The target is a STAS/SEC14 domain-containing protein from Myxococcota, and the sequence used here may be a single domain of it.

Target sequence: MPRSGVVEIDRPMPGVVTTRMTGHARAEHVEPIKRAVNQEIAAGRRPHVFHDWSDMTGYDSEARVAMADWYAKVRDHVASVNVLAKNRLVAMGVQVVALAVRADIHIFGDRAAFDAAYRRARSAAERQR

The starting design is a 63-residue minibinder with two helices: SRRERIRRLERLLRVSRAWLRVFLALPTTTASGRRRRFILQARRIFRADVRKFARELREARAA

In silico complex, binder last:
């Protein structure tokens, strides 16, 4: 069994959620992500979600299924979903989720493009509040 | 617990089967090469998920 990864969640401002995942993602890592995004939705917002998964090396199938199932339920309640992925298996998993949920999930291989999208989303969230 | 594990596996299997049906319903003969490859790969992934969870569920019930 691969060594379990680490997930870090932040809500730097209303309307923005960031996650950082390193190592191997398990189903338990999905729960704090769901909680942070669901909290923004419950507050009446449509958050921009930014997943810095550049250091994620793999994932359990349970984690992918859980993510797909959850995002299918909340896709109309988020303003954007953005993923930075460097590992090809991780990027493929994200693409499968995107297709499954028929959602515009923006997949970045380039940090500069991901960071630019993040800055634009923060500016948009600031104007809304 | 064994009962909690069985319920979790039942949910995973149900969800995986539902997604496999979605991907099986998507057309591949008129899709672009990139889209076709993604659909075919997604089918393979969810087929593997279904087989894995079905096997694990059988094992959990037999224990």
């Amino acid at each position: 069994m691969p060594r379990s990864g680490v997930v870090e969640i932040d809500r730097p401002m209303p309307g923005v959620v960031t996650t950082r995942m390193t190592g191997h993602a398990r189903a338990e890592h999905v729960e704090p992500i769901k909680r942070a995004v669901n909290q923004e939705i419950a507050a009446g917002r449509r958050p921009h979600v930014f997943h810095d998964w550049s250091d994620m090396t793999g994932y359990d199938s349970e984690a992918r299924v859980a993510m797909a199932d959850w995002y299918a339920k909340v896709r109309d309640h988020v303003a954007s979903v953005n993923v930075l992925a460097k590992n090809r298996l991780v990027a493929m998993g994200v693409q499968v989720v995107a297709l499954a949920v028929r959602a515009d999930i923006h997949i970045f291989g380039d940090r500069a493009a991901f960071d630019a999208a993040y800055r634009r989303a923060r500016s948009a969230a600031e104007r809304q509040r | 617990s064994r009962r909690e594990r069985i319920r979790r596996l039942e949910r995973l299997l149900r969800v995986s089967r539902a997604w496999l049906r979605v991907f099986l319903a998507l057309p591949t003969t008129t899709a672009s090469g990139r889209r076709r490859r993604f659909i075919l790969q997604a089918r393979r992934i969810f087929r593997a998920d279904v087989r894995k969870f079905a096997r694990e569920l059988r094992e959990a019930r037999a224990a």

The site lies mainly on two helical stretches of the target. One mixes polar and nonpolar side chains: S61, E62, R64, V65, A68 and D69. The other is largely hydrophobic, with M92, Q95, V96, L99, A100 and V101, followed by R102 in a loop. All structures and binding outcomes here are computed, not measured. Each trial modifies the best design so far, called the parent.

## Trial 1: Q41K + F46D

The starting design cannot be placed reliably on the target, so Q41 and F46, both in its second helix, have no assignable contacts. With Q41K + F46D in place, predicted binding falls. The variant's placement is also uncertain, and contacts cannot explain the decline.

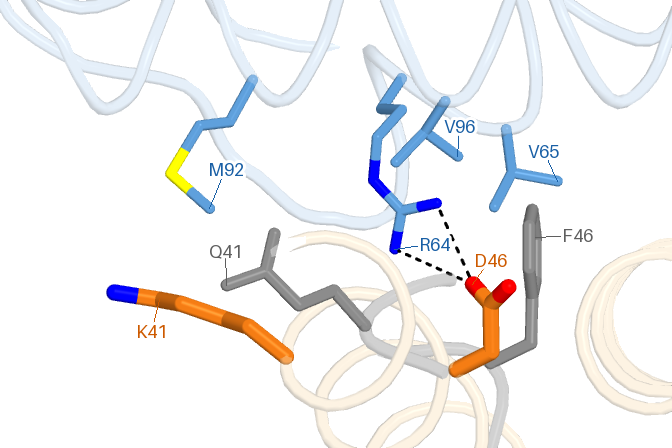
Q41K + F46D near target R64, V65, M92 and V96, with old side chains gray, new ones orange and target residues blue. Each close-up shows one of several predicted models, with close polar atoms joined by dashes; the text follows the consensus of the predictions, so the two can differ.

## Trial 2: F38L

F38L changes another second-helix residue whose contacts are unknown. The predicted outcome is a large improvement, and this variant becomes the parent. The complex now has a well-defined arrangement, with L38 against target Q95 and L99. Leucine probably fits this surface better than the larger, rigid ring while remaining hydrophobic.

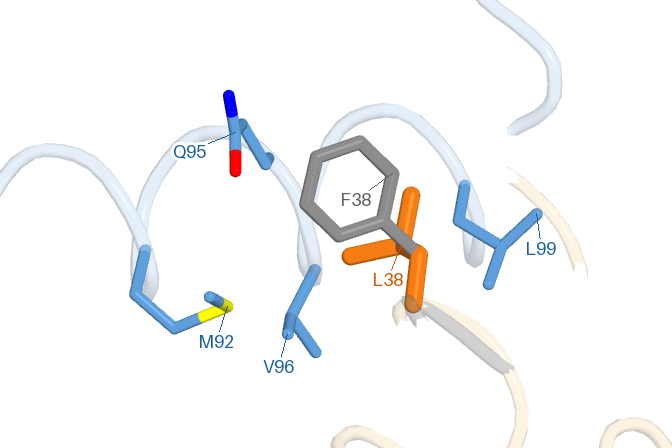
F38L beside target M92, Q95, V96 and L99.

## Trial 3: A42F

Binder A42, one turn further along, rests on target V96. In the A42F variant, the modelled interaction is greatly weakened. No reliable placement remains, suggesting that the helix approaches the target too closely here to admit a ring.

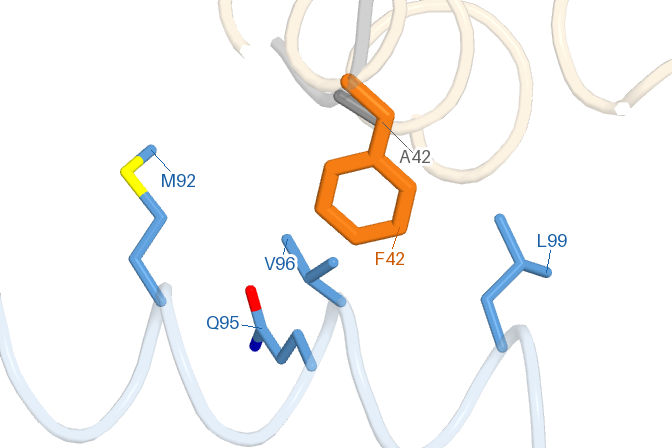
A42F beside target M92, Q95, V96 and L99.

## Trial 4: V15D

V15, in the binder's first helix, touches target V65 and D69. As a variant of the parent, V15D is predicted to be a weaker binder. The aspartate still meets D69 but loses V65, so the likely costs are repulsion between negative charges and a missing hydrophobic contact.

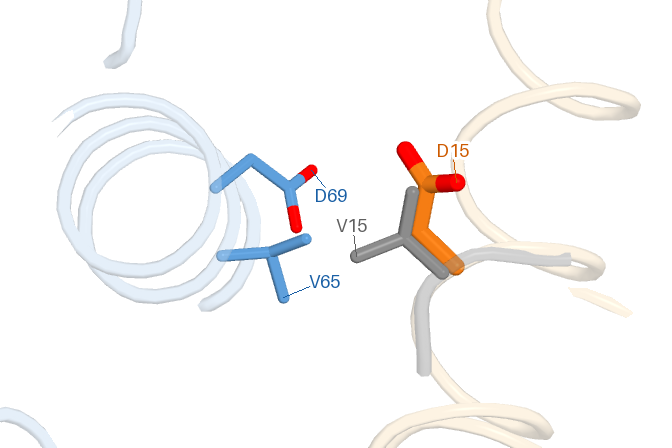
V15D with target V65 and D69.

## Trial 5: R35E + F46W

In the second helix, R35 grazes target L99 and F46 sits against target V96. With R35E + F46W in place, computed binding falls. E35 makes no consistent contact, W46 reaches target V65, A68 and V96, and binder F53 loses target S61. Tryptophan may disturb neighboring packing, but the charge reversal could also be responsible.

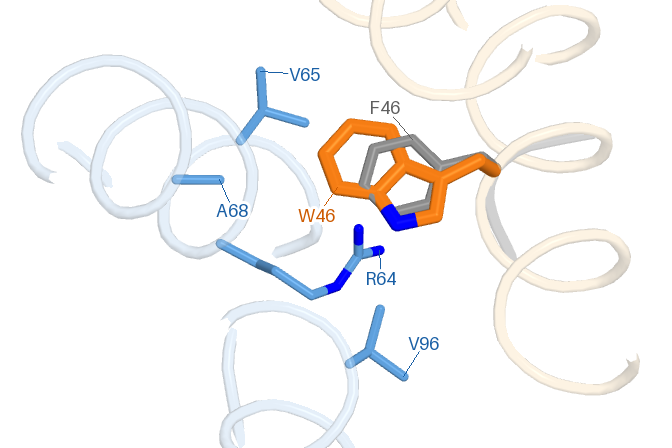
F46W among target R64, V65, A68 and V96.

## Trial 6: L12H

L12H replaces a first-helix leucine that lies against target E62 and V65. The outcome for predicted binding is a steep decline. Histidine only brushes those residues, so its flat, more polar ring seems a poor replacement for leucine's hydrophobic packing.

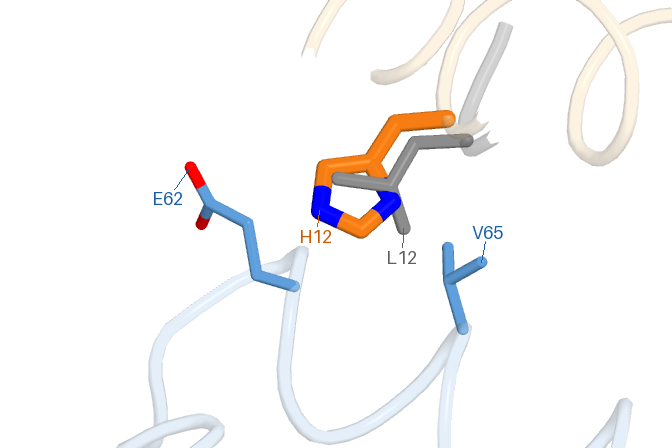
L12H with target E62 and V65.

## Trial 7: F46L + F53K

Binder F46 contacts target V96, while F53, later in the same helix, covers target S61, E62 and V65. In the F46L + F53K variant, the predicted interaction is much weaker. The binder has no dependable position. Lost aromatic packing is a plausible cause, though the two effects cannot be separated.

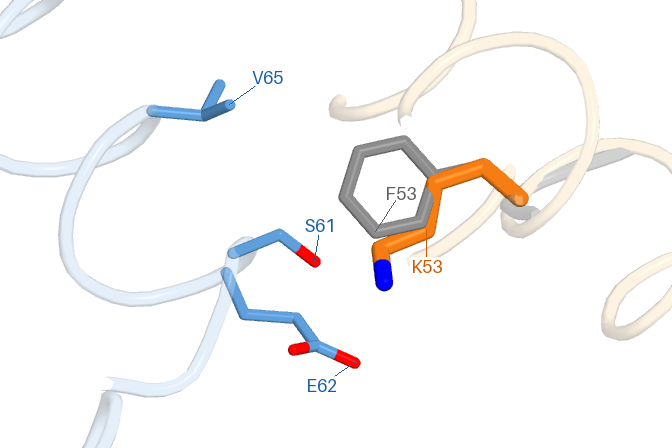
F53K overlaid on the parent's pose, near target S61, E62 and V65.

## Trial 8: F46Y

F46Y adds a hydroxyl to the ring that touches target V96. This variant is expected to bind about as well as the parent, which is retained. Y46 keeps that contact and hydrogen-bonds to target R64, but binder W19 loses target A68 and binder F53 loses target V65. The gain and losses may cancel.

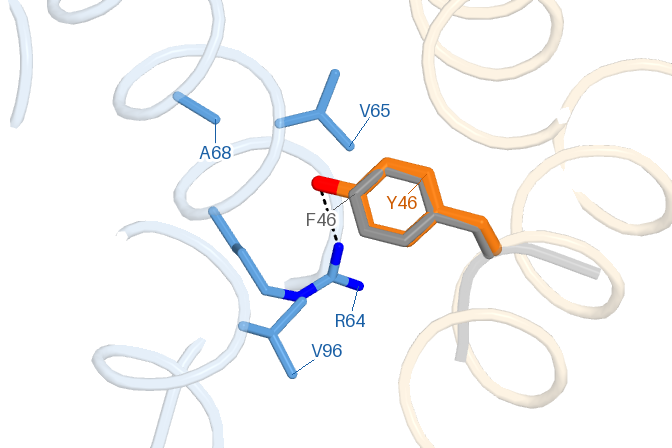
F46Y among target R64, V65, A68 and V96.

## Trial 9: D49W

D49, in the second helix, forms a salt bridge with target R64. With D49W in place, predicted binding falls sharply. The complex no longer settles into a clear arrangement, probably because tryptophan removes the charge pairing and adds considerable bulk.

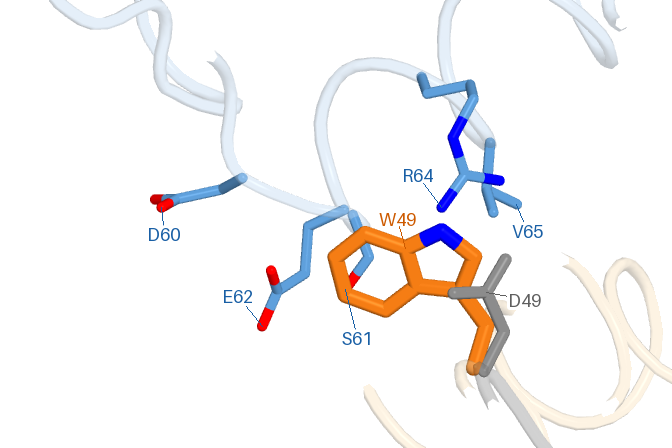
D49W overlaid on the parent's pose, near target S61, E62, R64 and V65.

## Trial 10: S16L

S16L enlarges a first-helix residue that only skims target V65. The computed outcome is a large decline in binding. L16 packs against V65 and binder R8 gains a salt bridge to target E62. However, binder K52 loses its bridge to E62, and binder F53 loses both E62 and V65. The extra bulk may shift the binder away from more valuable contacts.

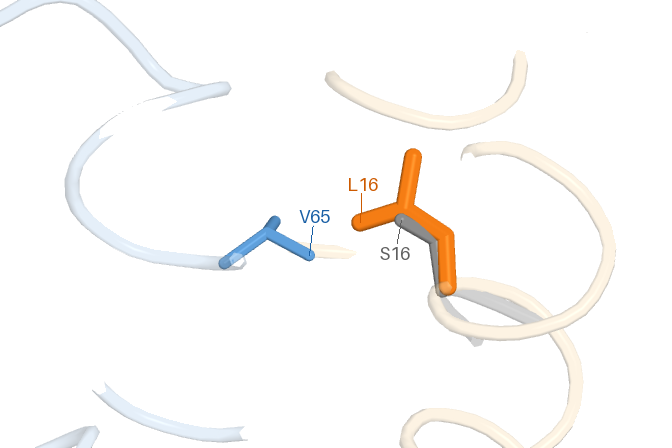
S16L next to target V65.

## Trial 11: E56Q

E56, late in the second helix, holds a negative charge near the likewise negative target E62. In the E56Q variant, the modelled interaction is essentially preserved, and the parent stays. Neutral glutamine makes only glancing contact with E62, suggesting that the original repulsion costs little.

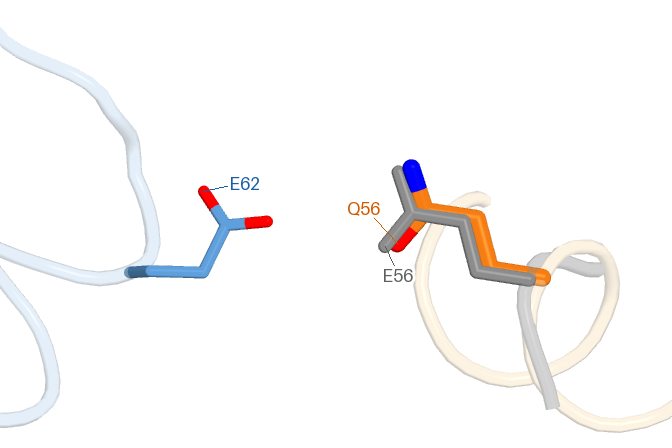
E56Q next to target E62.

## Trial 12: D49Y

D49Y replaces the binder aspartate paired with target R64. This variant is predicted to be a far weaker binder than the parent. Tyrosine hydrogen-bonds to R64 and packs against target S61, R64 and V65, while binder I39 and I45 gain packing with target L99 and R64, respectively. These additions apparently cannot make up for losing the salt bridges from binder D49 and K52.

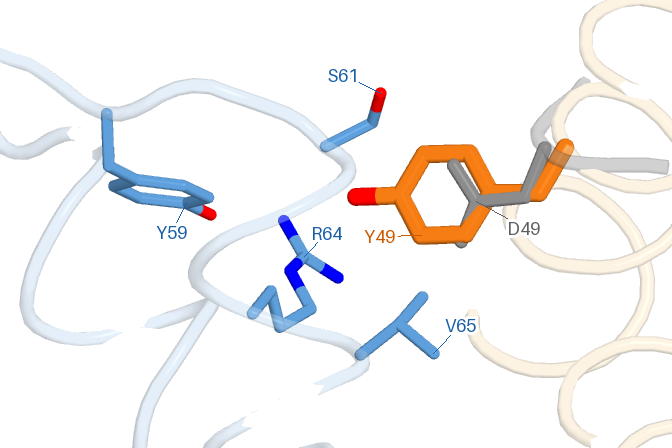
D49Y among target Y59, S61, R64 and V65.

## Trial 13: I39A + F53S

In the second helix, I39 lightly touches target L99, and F53 lies across target S61, E62 and V65. With I39A + F53S in place, expected binding drops steeply. Placement becomes uncertain. Losing the broad ring contact is the likelier cause, although neither substitution is tested alone.

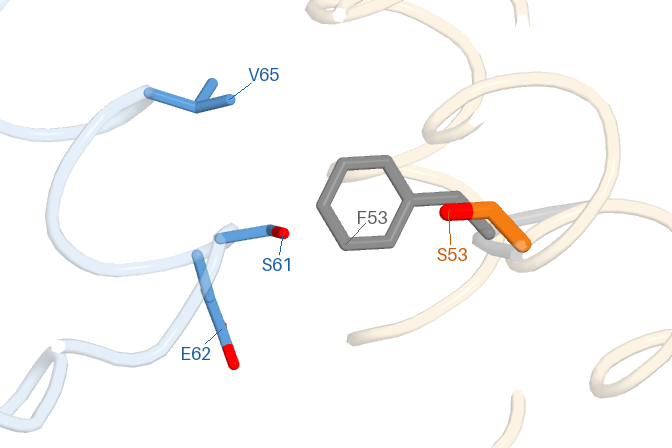
F53S with target S61, E62 and V65.

## Trial 14: F23K + A42L

F23K + A42L changes both helices, where F23 contacts target L99 and A100 and A42 contacts target V96. The outcome is a large decline in predicted binding. No trustworthy arrangement emerges. Lysine may put a charge against a hydrophobic patch, and leucine may crowd position 42, as phenylalanine seems to.

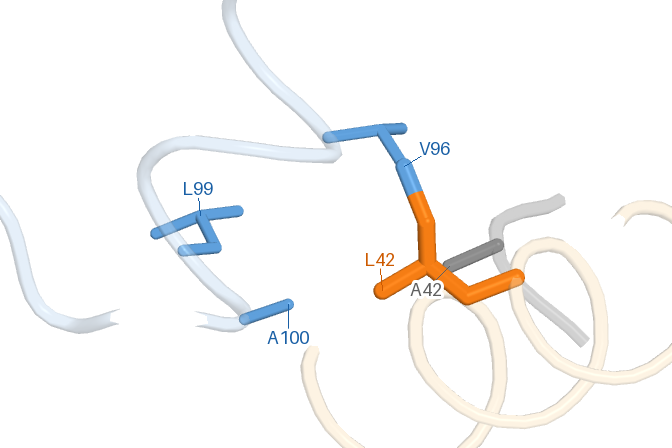
A42L with target V96, L99 and A100.

## Trial 15: V22L + F23M

In the first helix, V22 has no consistent target contact, while F23 rests on target L99 and A100. In the V22L + F23M variant, the predicted interaction is strengthened, and both substitutions pass into the parent. M23 keeps the old contacts, L22 grazes target A100 and R102, and binder F46 gains A100. Flexible methionine may let the surfaces fit more closely, but the credit belongs to the pair.

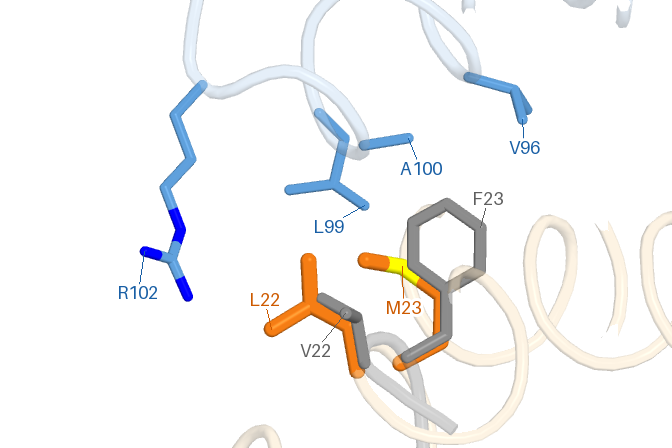
V22L + F23M near target V96, L99, A100 and R102.

## Trial 16: L38A + I39D

Binder L38 lies against target Q95 and L99, and its neighbor I39 just reaches L99. As a variant of the parent, L38A + I39D is a much weaker predicted binder. It cannot be positioned with confidence. Trimming the leucine and placing a charge near hydrophobic L99 could each contribute.

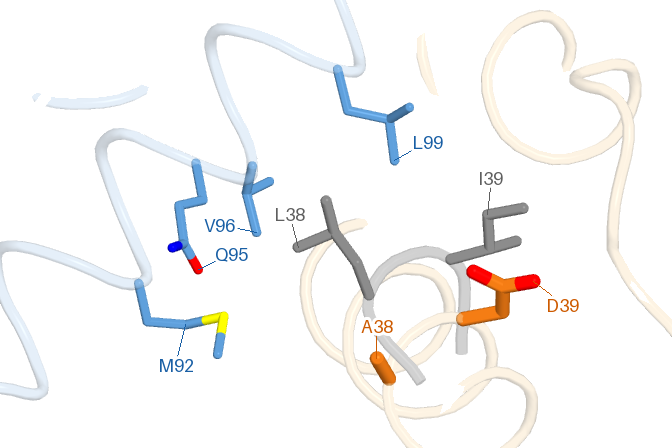
L38A + I39D overlaid on the parent's pose, near target M92, Q95, V96 and L99.

## Trial 17: W19F

W19, in the first helix, touches target A68, A72, A100 and V101, spanning both stretches of the site. With W19F in place, computed binding rises, and the variant becomes the parent. F19 exchanges target A72 for D69 and keeps the rest. The smaller ring may sit more comfortably between the target helices.

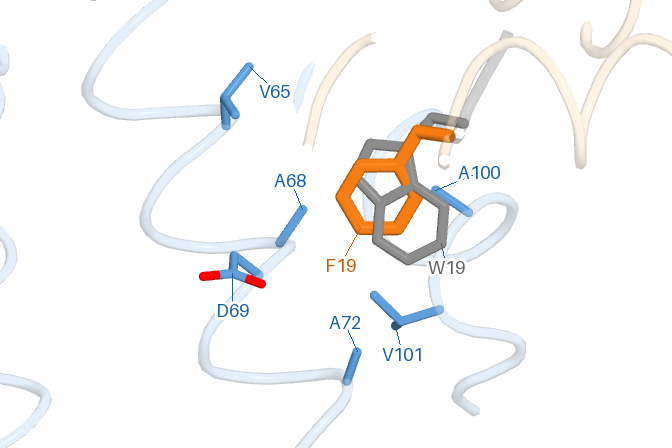
W19F among target A68, D69, A72, A100 and V101.

## Trial 18: R8M + F19Y

R8M + F19Y alters the first helix, where R8 has no stable contact and F19 meets target A68, D69, A100 and V101. The outcome is little change in predicted binding, so the parent remains. Y19 hydrogen-bonds to the backbone of A68 but packs only against A68 and A100. M8 stays unengaged, and binder K52 gains a hydrogen bond to target S61. The new bonds may merely offset lost packing.

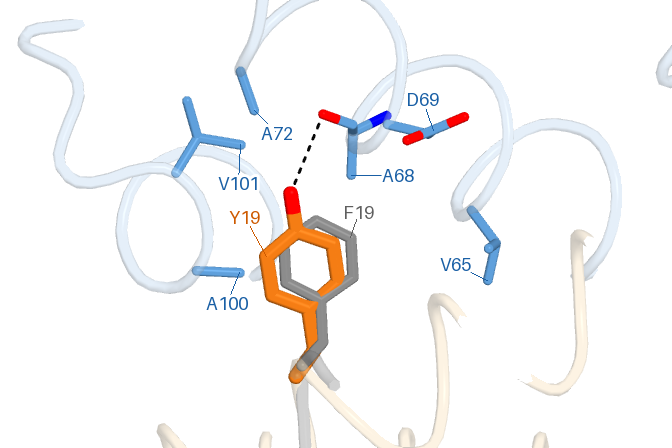
F19Y among target A68, D69, A100 and V101.

## Trial 19: E56R

E56R reverses the binder's negative charge near target E62. In this variant, the modelled interaction is about as strong as before, and the parent is kept. Arginine forms a salt bridge with E62, perhaps too exposed to water to add much. As with E56Q, charge here seems to matter little.

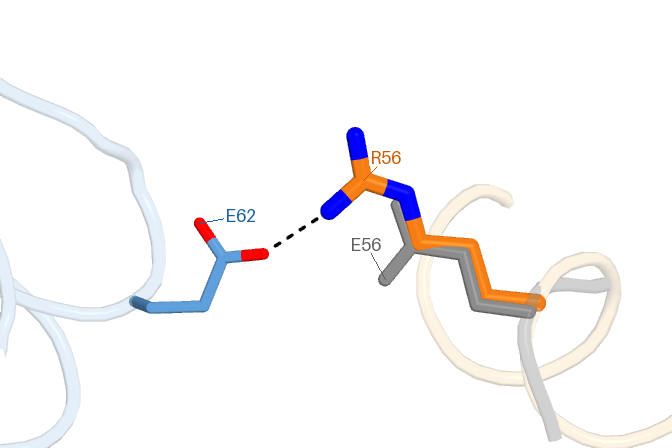
E56R next to target E62.

## What the predictions favor

The best design comes from trial 17 and carries W19F + V22L + F23M + F38L. It has a confidently modelled interface and is predicted to bind far better than the start.

Final sequence: SRRERIRRLERLLRVSRAFLRLMLALPTTTASGRRRRLILQARRIFRADVRKFARELREARAA

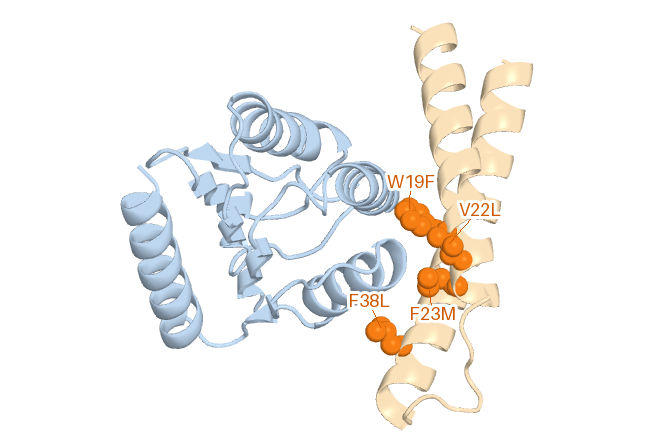
The whole final complex, with the target pale blue, the binder pale orange and side chains that differ from the start as orange spheres.

The predictions favor hydrophobic side chains sized to fit. Against the target stretch from Q95 to V101, that means leucine at binder position 38, a small alanine at 42, and phenylalanine or tyrosine at 46. Methionine at 23 is favored together with leucine at 22. Phenylalanine at 19 spans the two target helices and does better than tryptophan.

Around target V65, the favored binder keeps nonpolar L12, V15 and F53, with a small residue at 16, although F53 is only ever changed alongside another residue. It also keeps D49 paired with target R64 and, on less direct evidence, K52 paired with target E62. Binder position 56 tolerates negative, neutral and positive side chains.

The predictions argue against bulk at binder positions 16 and 42, aromatic rings at 38 and 49, an acid facing target D69, and polar replacements for the hydrophobic contacts. An added contact or hydrogen bond is best judged by what it displaces elsewhere in the interface.